Designing a minibinder against the toxin CcdB

How does a small protein hold on to a surface where oily and charged groups lie side by side? That is the problem posed by this site on the toxin CcdB from Pseudidiomarina. Its strands present mostly nonpolar side chains, while its loops mix nonpolar residues with acidic, basic and polar ones. A binder has to fit these shapes and compensate any polar group that it takes away from water.

The target sequence is: MAQFDVYENLDADTREAYPFFIDLQNDLLHDLNTRVVAPLVLKQSFKRAPIQALCPVVRGIRAHDSNEEFVVMTHQLASIPLPANQVPVVSLKDQRYVLLNALDFLITGS

The starting binder, 67 residues long, is: GLEVLRIEVESQTPDMVRLRVEARKGGRIFDVDLLMPKADLSGDPDEDREFITVRAAWDIAARLANQ

Predicted structure:
Amino acid sequence: MAQFDVYENLDADTREAYPFFIDLQNDLLHDLNTRVVAPLVLKQSFKRAPIQALCPVVRGIRAHDSNEEFVVMTHQLASIPLPANQVPVVSLKDQRYVLLNALDFLITGS
Amino acid sequence: GLEVLRIEVESQTPDMVRLRVEARKGGRIFDVDLLMPKADLSGDPDEDREFITVRAAWDIAARLANQ
Repeated sequence: MAQFDVYENLDADTREAYPFFIDLQNDLLHDLNTRVVAPLVLKQSFKRAPIQALCPVVRGIRAHDSNEEFVVMTHQLASIPLPANQVPVVSLKDQRYVLLNALDFLITGS
Repeated sequence: GLEVLRIEVESQTPDMVRLRVEARKGGRIFDVDLLMPKADLSGDPDEDREFITVRAAWDIAARLANQ
């Protein structure tokens, strides 16, 4: 597991609305038994304009549709146990600056 | 499944709303406090209820995963 890894959401009550979640926790904190994650929402099903600074749009989650857009709901953080052997679907490390800026906005307002 | 039993507006500011959600899952009752931007809500009651339901379910799933 690594920061910016994206996982399929397997929770029956939320997976239709939140098909994926992203690990936002710093890699230096790998010894903790939990990871801080945020859910991803398919942008086409999101009926409002997202707050861009807080809820960035990302692409490349599913390999068969590199243009499919998801909104990262940065303000809906959760801390969950995430087994070390769980396999992510993709890494968004190449988009890390927009994700880190969203965390900075959430935490500091800047 | 999760069944929402009650949603109450606890407080609000111009930009934020605090909700208390009572829900049933697996025979258990959960009370969830949600603080969210008003911008997350569309103003349509049915859409907003569905959004709040999913938001509460996300919190409950995280609690259960940590038990």

All structures and outcomes here are computed rather than measured, and each change in binding reflects how a model that predicts structures rates the variant's interface. Each step makes one binder mutation in the parent sequence, meaning the best design so far.

What does A62->Y do in the binder's helix? It is predicted to be strongly deleterious. The alanine only grazes the target strand at A78, S79 and I80, and with tyrosine the model cannot place the binder reliably. The likely reason is that the helix lies too close to this strand to admit a ring, so A62 stays.

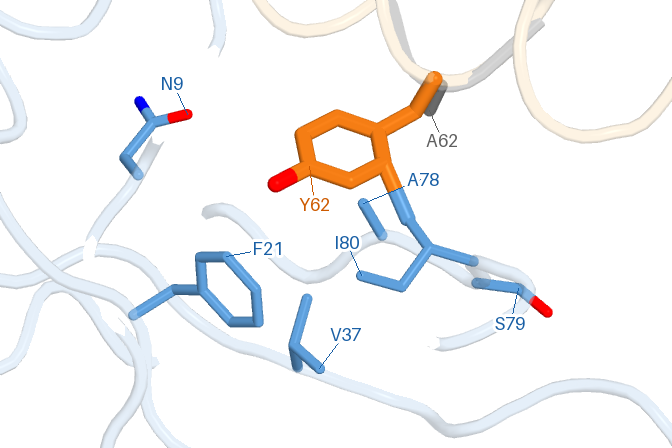
A62->Y near target A78, S79 and I80, with the old side chain in gray, the new one in orange and target residues in blue. Throughout, dashed lines are the polar contacts of just the one model drawn; the description keeps to bonds found in a majority of the models.

How does the neighboring mutation A61->E fare? It scores below the parent sequence and is dropped. Binder A61 is in light contact with target D11, so a glutamate would bring one negative charge toward another. Repulsion is plausible, though the variant's placement is too uncertain to show it.

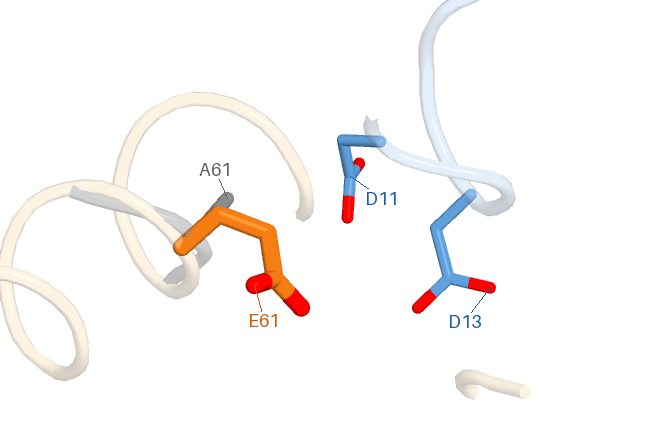
A61->E, shown with target D11 and D13.

Does it matter if A39->G takes a methyl group out of a binder loop? The mutation is predicted to be neutral. The backbone of A39 hydrogen-bonds to target R48, whereas glycine merely brushes that residue. This bond seems to contribute little, and with nothing gained, alanine remains.

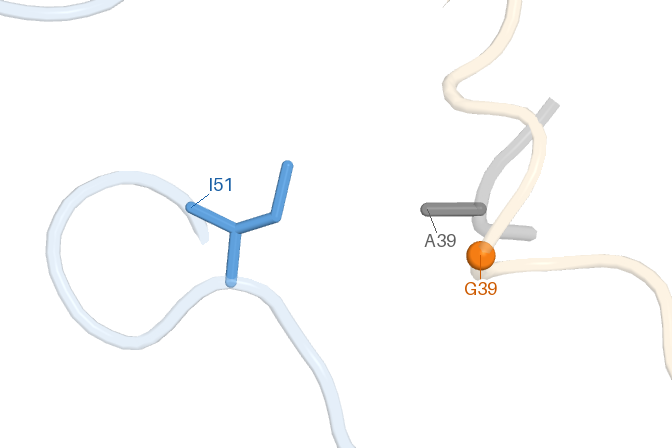
A39->G, shown with target I51.

What about S42->Y, further along that loop? It scores far below the parent sequence. The serine rests against target R48, but the tyrosine variant yields no dependable complex. Aromatic rings often stack well on arginine, so perhaps this position lacks the room or the right angle. Serine is retained.

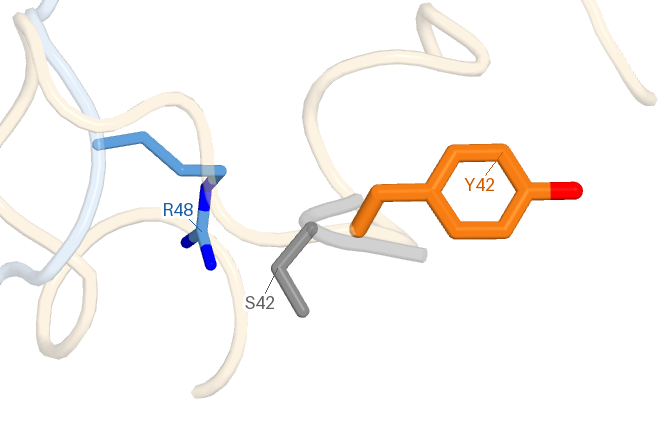
S42->Y near target R48, with the variant laid onto the pose of the parent sequence.

What happens when R55->A shortens a side chain on the binder's helix? This step is predicted to be beneficial. Arginine lies against target Q76, while alanine only skims target Y18 and Q76, and elsewhere binder P37 gains contact with target I51. Removing a long, charged side chain may let the binder settle more comfortably. A55 becomes part of the parent sequence.

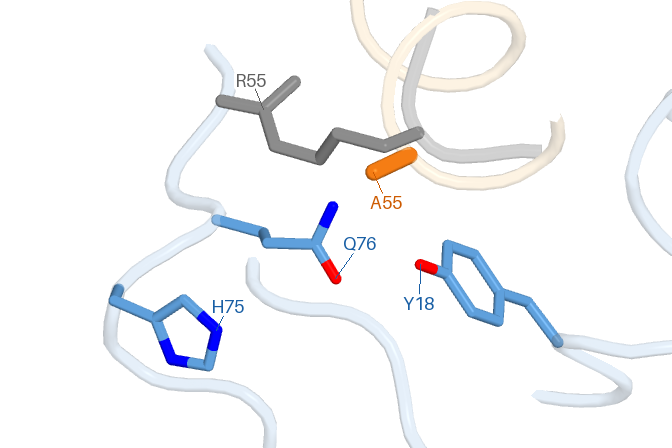
R55->A, shown with target Y18, H75 and Q76.

And when W58->G removes a side chain one turn along? The mutation is predicted to be very harmful. The tryptophan nestles among target Y18, F21, V37, P39 and A78 and hydrogen-bonds to the backbone of target Q76. Glycine can supply neither the broad nonpolar face nor the ring NH, which probably explains why no clear binding mode emerges. W58 is kept.

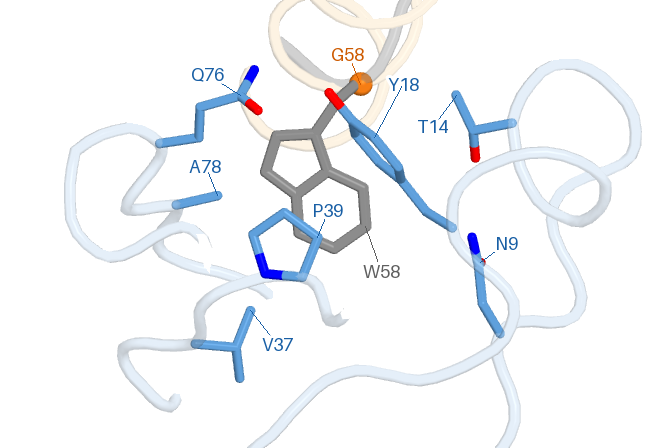
W58->G laid onto the pose of the parent sequence, with target Y18, V37, P39, Q76 and A78.

How does K25->Y, on a binder strand, compare? It scores below the parent sequence. Lysine forms a salt bridge with target D13, and tyrosine replaces this with a hydrogen bond and packing against the same residue. Binder P37 also reaches target L54, and the backbone of binder K38 bonds to target R48. The charge pair appears to be worth more than these additions, and K25 stays.

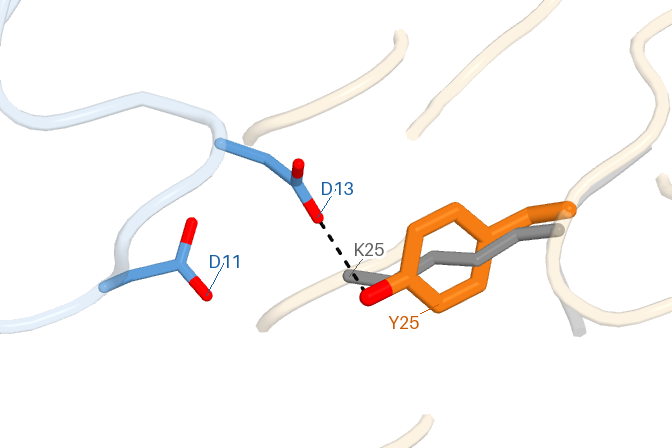
K25->Y, shown with target D11 and D13.

What comes of L2->V, near the binder's amino terminus? It is predicted to be helpful, and V2 is carried forward. Leucine hardly meets target D13, whereas the shorter valine sits against it, although binder A39 loses contact with target I51. A closer fit at the terminus may be responsible, but the contacts offer only a partial explanation.

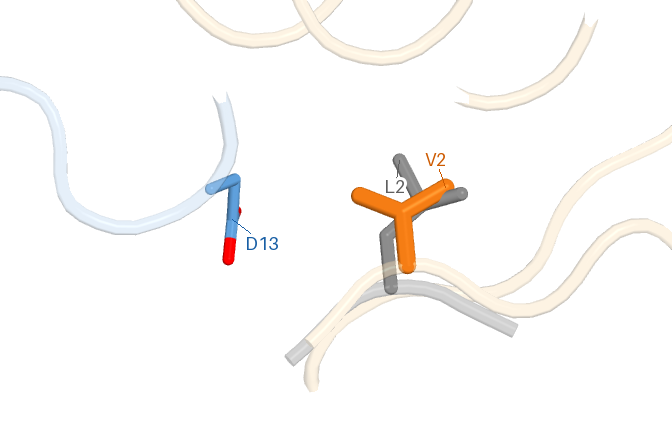
L2->V, shown with target D13.

How does the helix respond to a large ring, with A55->W? The mutation is predicted to be deleterious. Unlike alanine, tryptophan presses on target H75 and Q76. Binder A39 regains target I51, and backbone hydrogen bonds link binder G1 to target D13 and binder D40 to target R48. Added contacts need not mean a better fit, and bulk beside target Q76 may carry a cost. A55 remains.

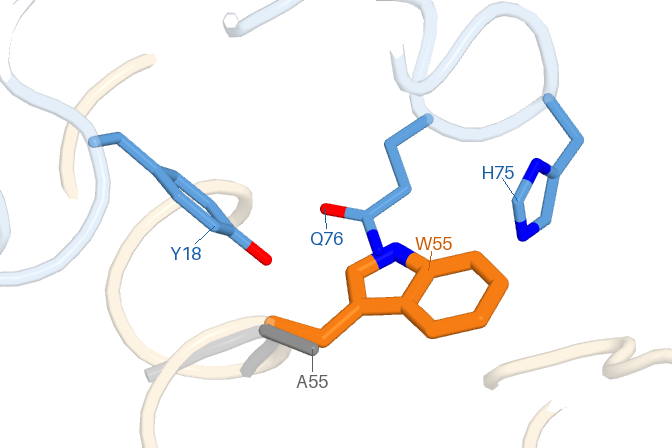
A55->W, shown with target Y18, H75 and Q76.

What if a ring goes into the binder's loop instead, with D40->Y? This variant scores far above the parent sequence and takes its place. The aspartate offers just a hydrogen bond to target H75. Tyrosine fits among target F46, R48, P50, I51, C55 and H75, with hydrogen bonds from its backbone to R48 and from its hydroxyl to the backbone of I51.

Elsewhere, binder F51 now meets target F46 and R48, and the backbone of binder G1 bonds to target D13, while the salt bridge from binder E47 to target K47 disappears. Filling a largely nonpolar hollow while satisfying a backbone polar group seems to outweigh that loss easily.

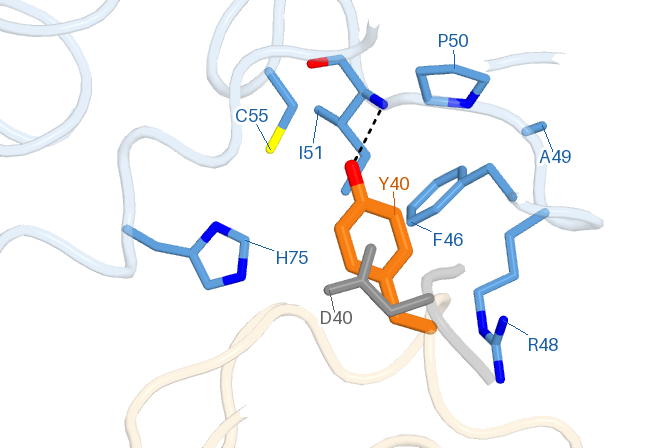
D40->Y, shown with target F46, R48, P50, I51, C55 and H75.

Where does Y40->E, an acid longer than the original aspartate, leave the design? It scores far below the parent sequence and is set aside. The ring's packing and hydrogen bonds give way to a hydrogen bond with target H75, and binder F51 loses target R48. The salt bridge between binder E47 and target K47 returns without making up the difference. Both acids appear poorly matched to this hollow.

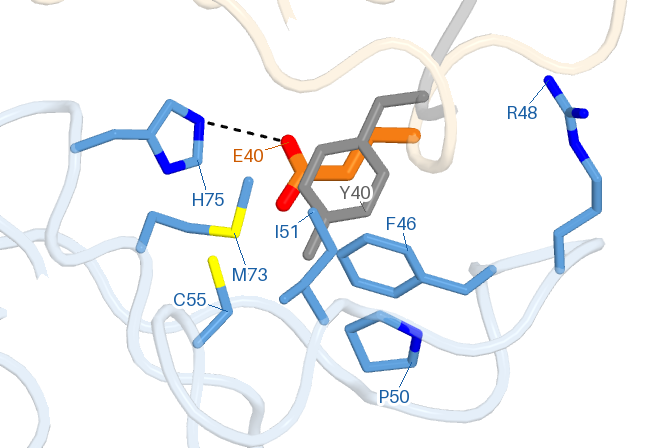
Y40->E, shown with target F46, R48, I51, M73 and H75.

What of Y40->Q, which has glutamate's shape without its charge? It is predicted to be harmful, though less so. Glutamine keeps the contact with target F46 and the backbone hydrogen bond to target R48, and it bonds to target H75, but it lacks the rest of tyrosine's packing. An uncharged amide seems to do only part of the ring's job, so Y40 is retained.

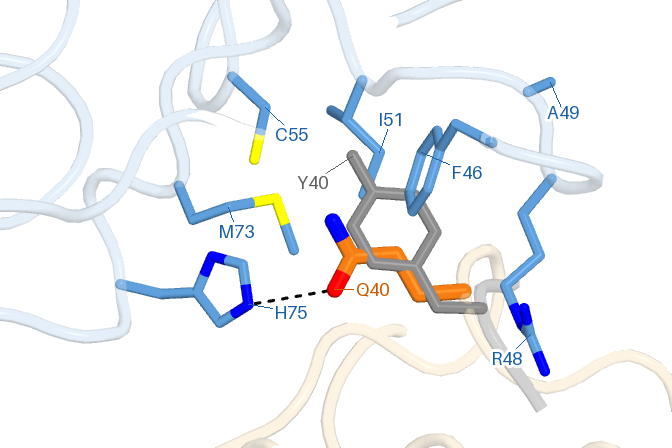
Y40->Q, shown with target F46, R48, I51 and H75.

Back on the helix, what does A61->M do? It is predicted to be neutral. Alanine by now rests on target D11. Methionine keeps that contact and extends to target I80, while binder W58 gains target T14 and binder F51 loses target R48. Since a long side chain is tolerated, glutamate's earlier trouble here more likely comes from charge than from size. The parent sequence keeps A61.

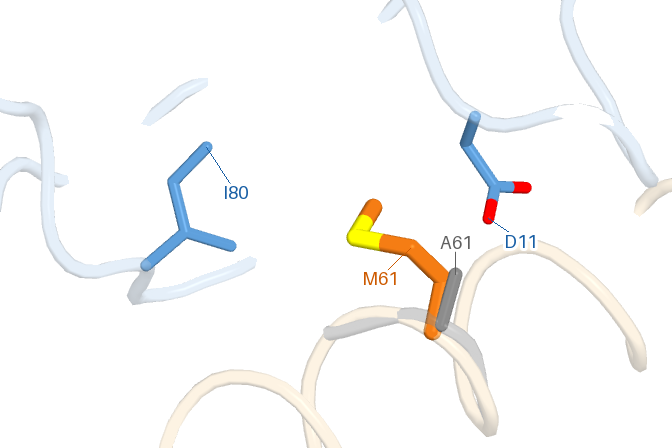
A61->M, shown with target D11 and I80.

How does a branched nonpolar side chain fare in A55->I? It scores below the parent sequence and is not adopted. Isoleucine leans on target Q76, which alanine scarcely reaches. Arginine and tryptophan do the same, which suggests that size at this spot is a problem across quite different chemistries.

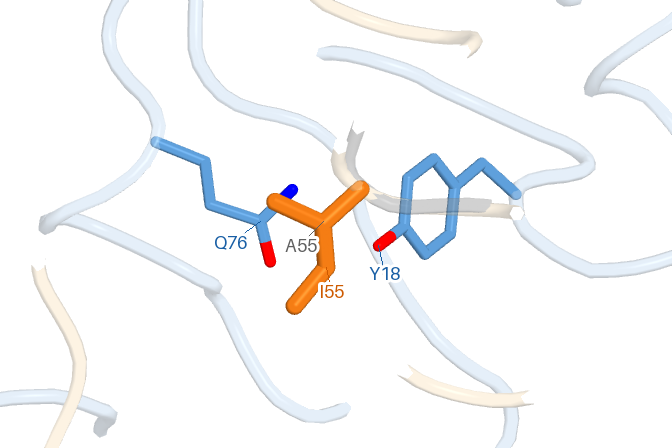
A55->I, shown with target Y18 and Q76.

What follows from N66->S, near the end of the helix? The mutation is predicted to be harmless but brings no gain, so N66 stays. Asparagine and serine both hydrogen-bond to the backbone of target S79, and either small polar side chain appears able to fill the role.

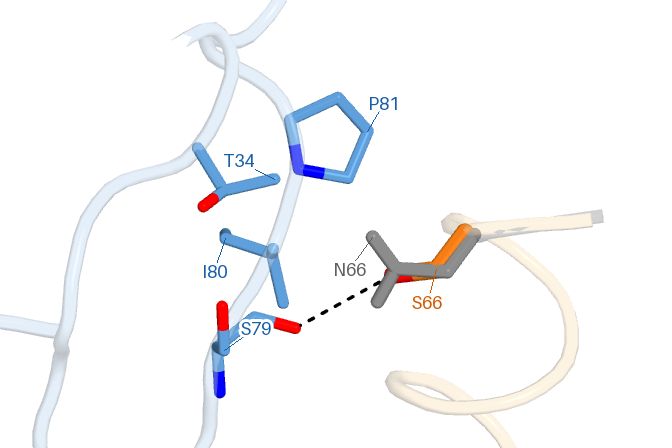
N66->S, shown with target T34, S79, I80 and P81.

What does a flexible, positive side chain bring in A55->K? It is predicted to be strongly deleterious, and alanine is kept. Lysine also lies against target Q76. Binder Y40 picks up target M73, but binder G1 loses its backbone hydrogen bond to target D13. Crowding again fits the result, although the contacts do not show why the penalty is so large.

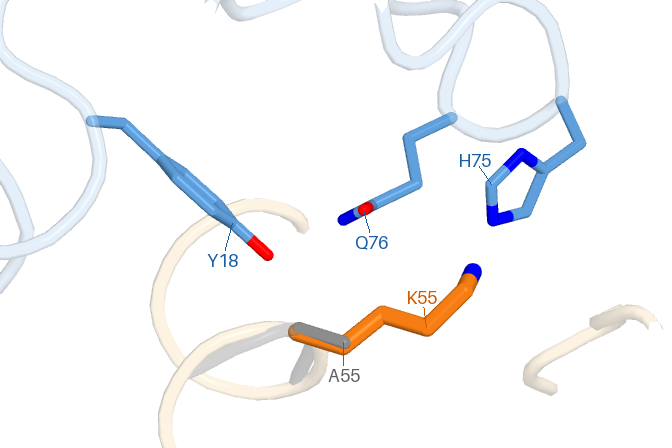
A55->K, shown with target Y18 and Q76.

How does P37->Q, on the binder strand leading into the Y40 loop, turn out? It scores far below the parent sequence and is discarded. Proline sits against target I51, L54 and H75. Glutamine trades target L54 for C55 and bonds to the backbone of target I51, and binder D15 and M16 make new contacts. However, binder Y40 loses its packing on target R48 and P50 and its backbone bond to R48, so the local gains may come at the loop's expense.

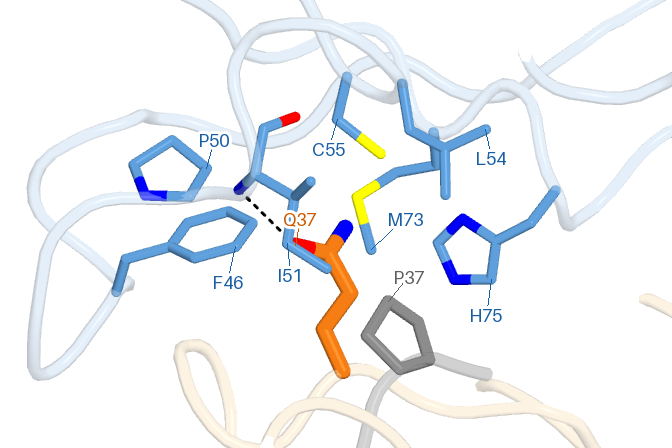
P37->Q, shown with target P50, I51, L54, C55 and H75.

And P37->V, which keeps the position compact and nonpolar? It too is predicted to be very harmful. Valine holds on to target I51 and H75 but not L54. Binder Y40 and F51 both lose their hold on target R48, even as binder E47 regains its salt bridge with target K47. Both replacements disturb Y40, suggesting that proline's rigid backbone helps to aim the loop. P37 remains.

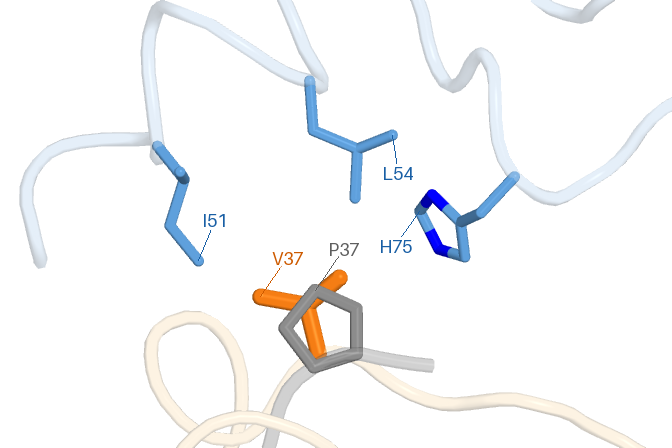
P37->V, shown with target I51, L54 and H75.

What happens when W58->L swaps an aromatic side chain for an aliphatic one? The variant scores far below the parent sequence, and its position on the target becomes uncertain. Leucine is probably too small to span the patch around target Y18, F21, V37, P39 and A78, and its side chain cannot hydrogen-bond to the backbone of target Q76. Tryptophan stays.

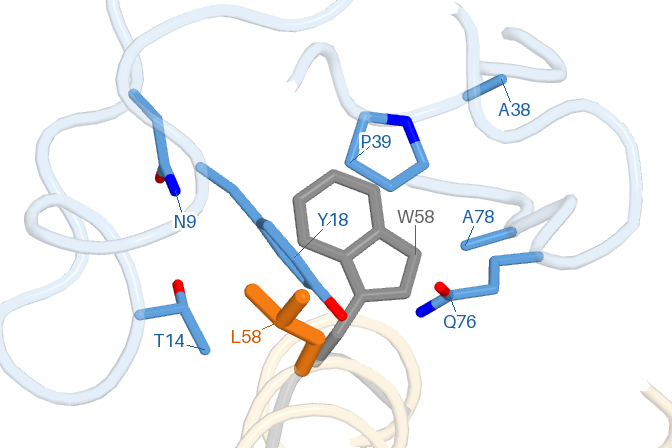
W58->L laid onto the pose of the parent sequence, with target Y18, P39, Q76 and A78.

The best design of the series combines R55->A, L2->V and D40->Y. It scores far above the starting binder, and its interface is predicted with confidence.

Its sequence is: GVEVLRIEVESQTPDMVRLRVEARKGGRIFDVDLLMPKAYLSGDPDEDREFITVAAAWDIAARLANQ

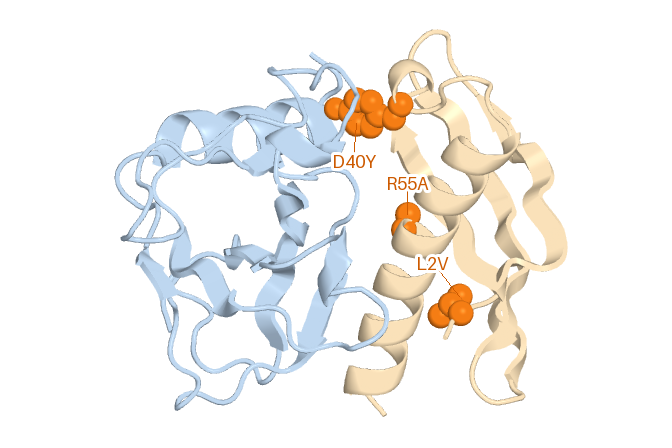
The whole final complex, with the target in pale blue, the binder in pale orange and side chains that differ from the start as orange spheres.

So what does this target want from a binder? The predictions favor two aromatic anchors that each combine broad packing with a hydrogen bond to the target's backbone. Binder W58 covers the patch around target Y18, F21 and V37, and binder Y40 fills the hollow around target F46, I51 and H75, apparently positioned by binder P37. Around these anchors, they favor valine at binder position 2 and lysine at 25, both facing target D13, and they accept asparagine or serine at 66 against the backbone of target S79.

The predictions also favor restraint, with alanine at binder positions 55 and 62 and serine at 42. They argue against larger side chains at 55, tyrosine at 25, 42 or 62, acids at 40 or 61, replacing the proline at 37, and shrinking either anchor. Large side chains are favored where the target seems to have a place for them, and extra contacts elsewhere are no assurance of better predicted binding.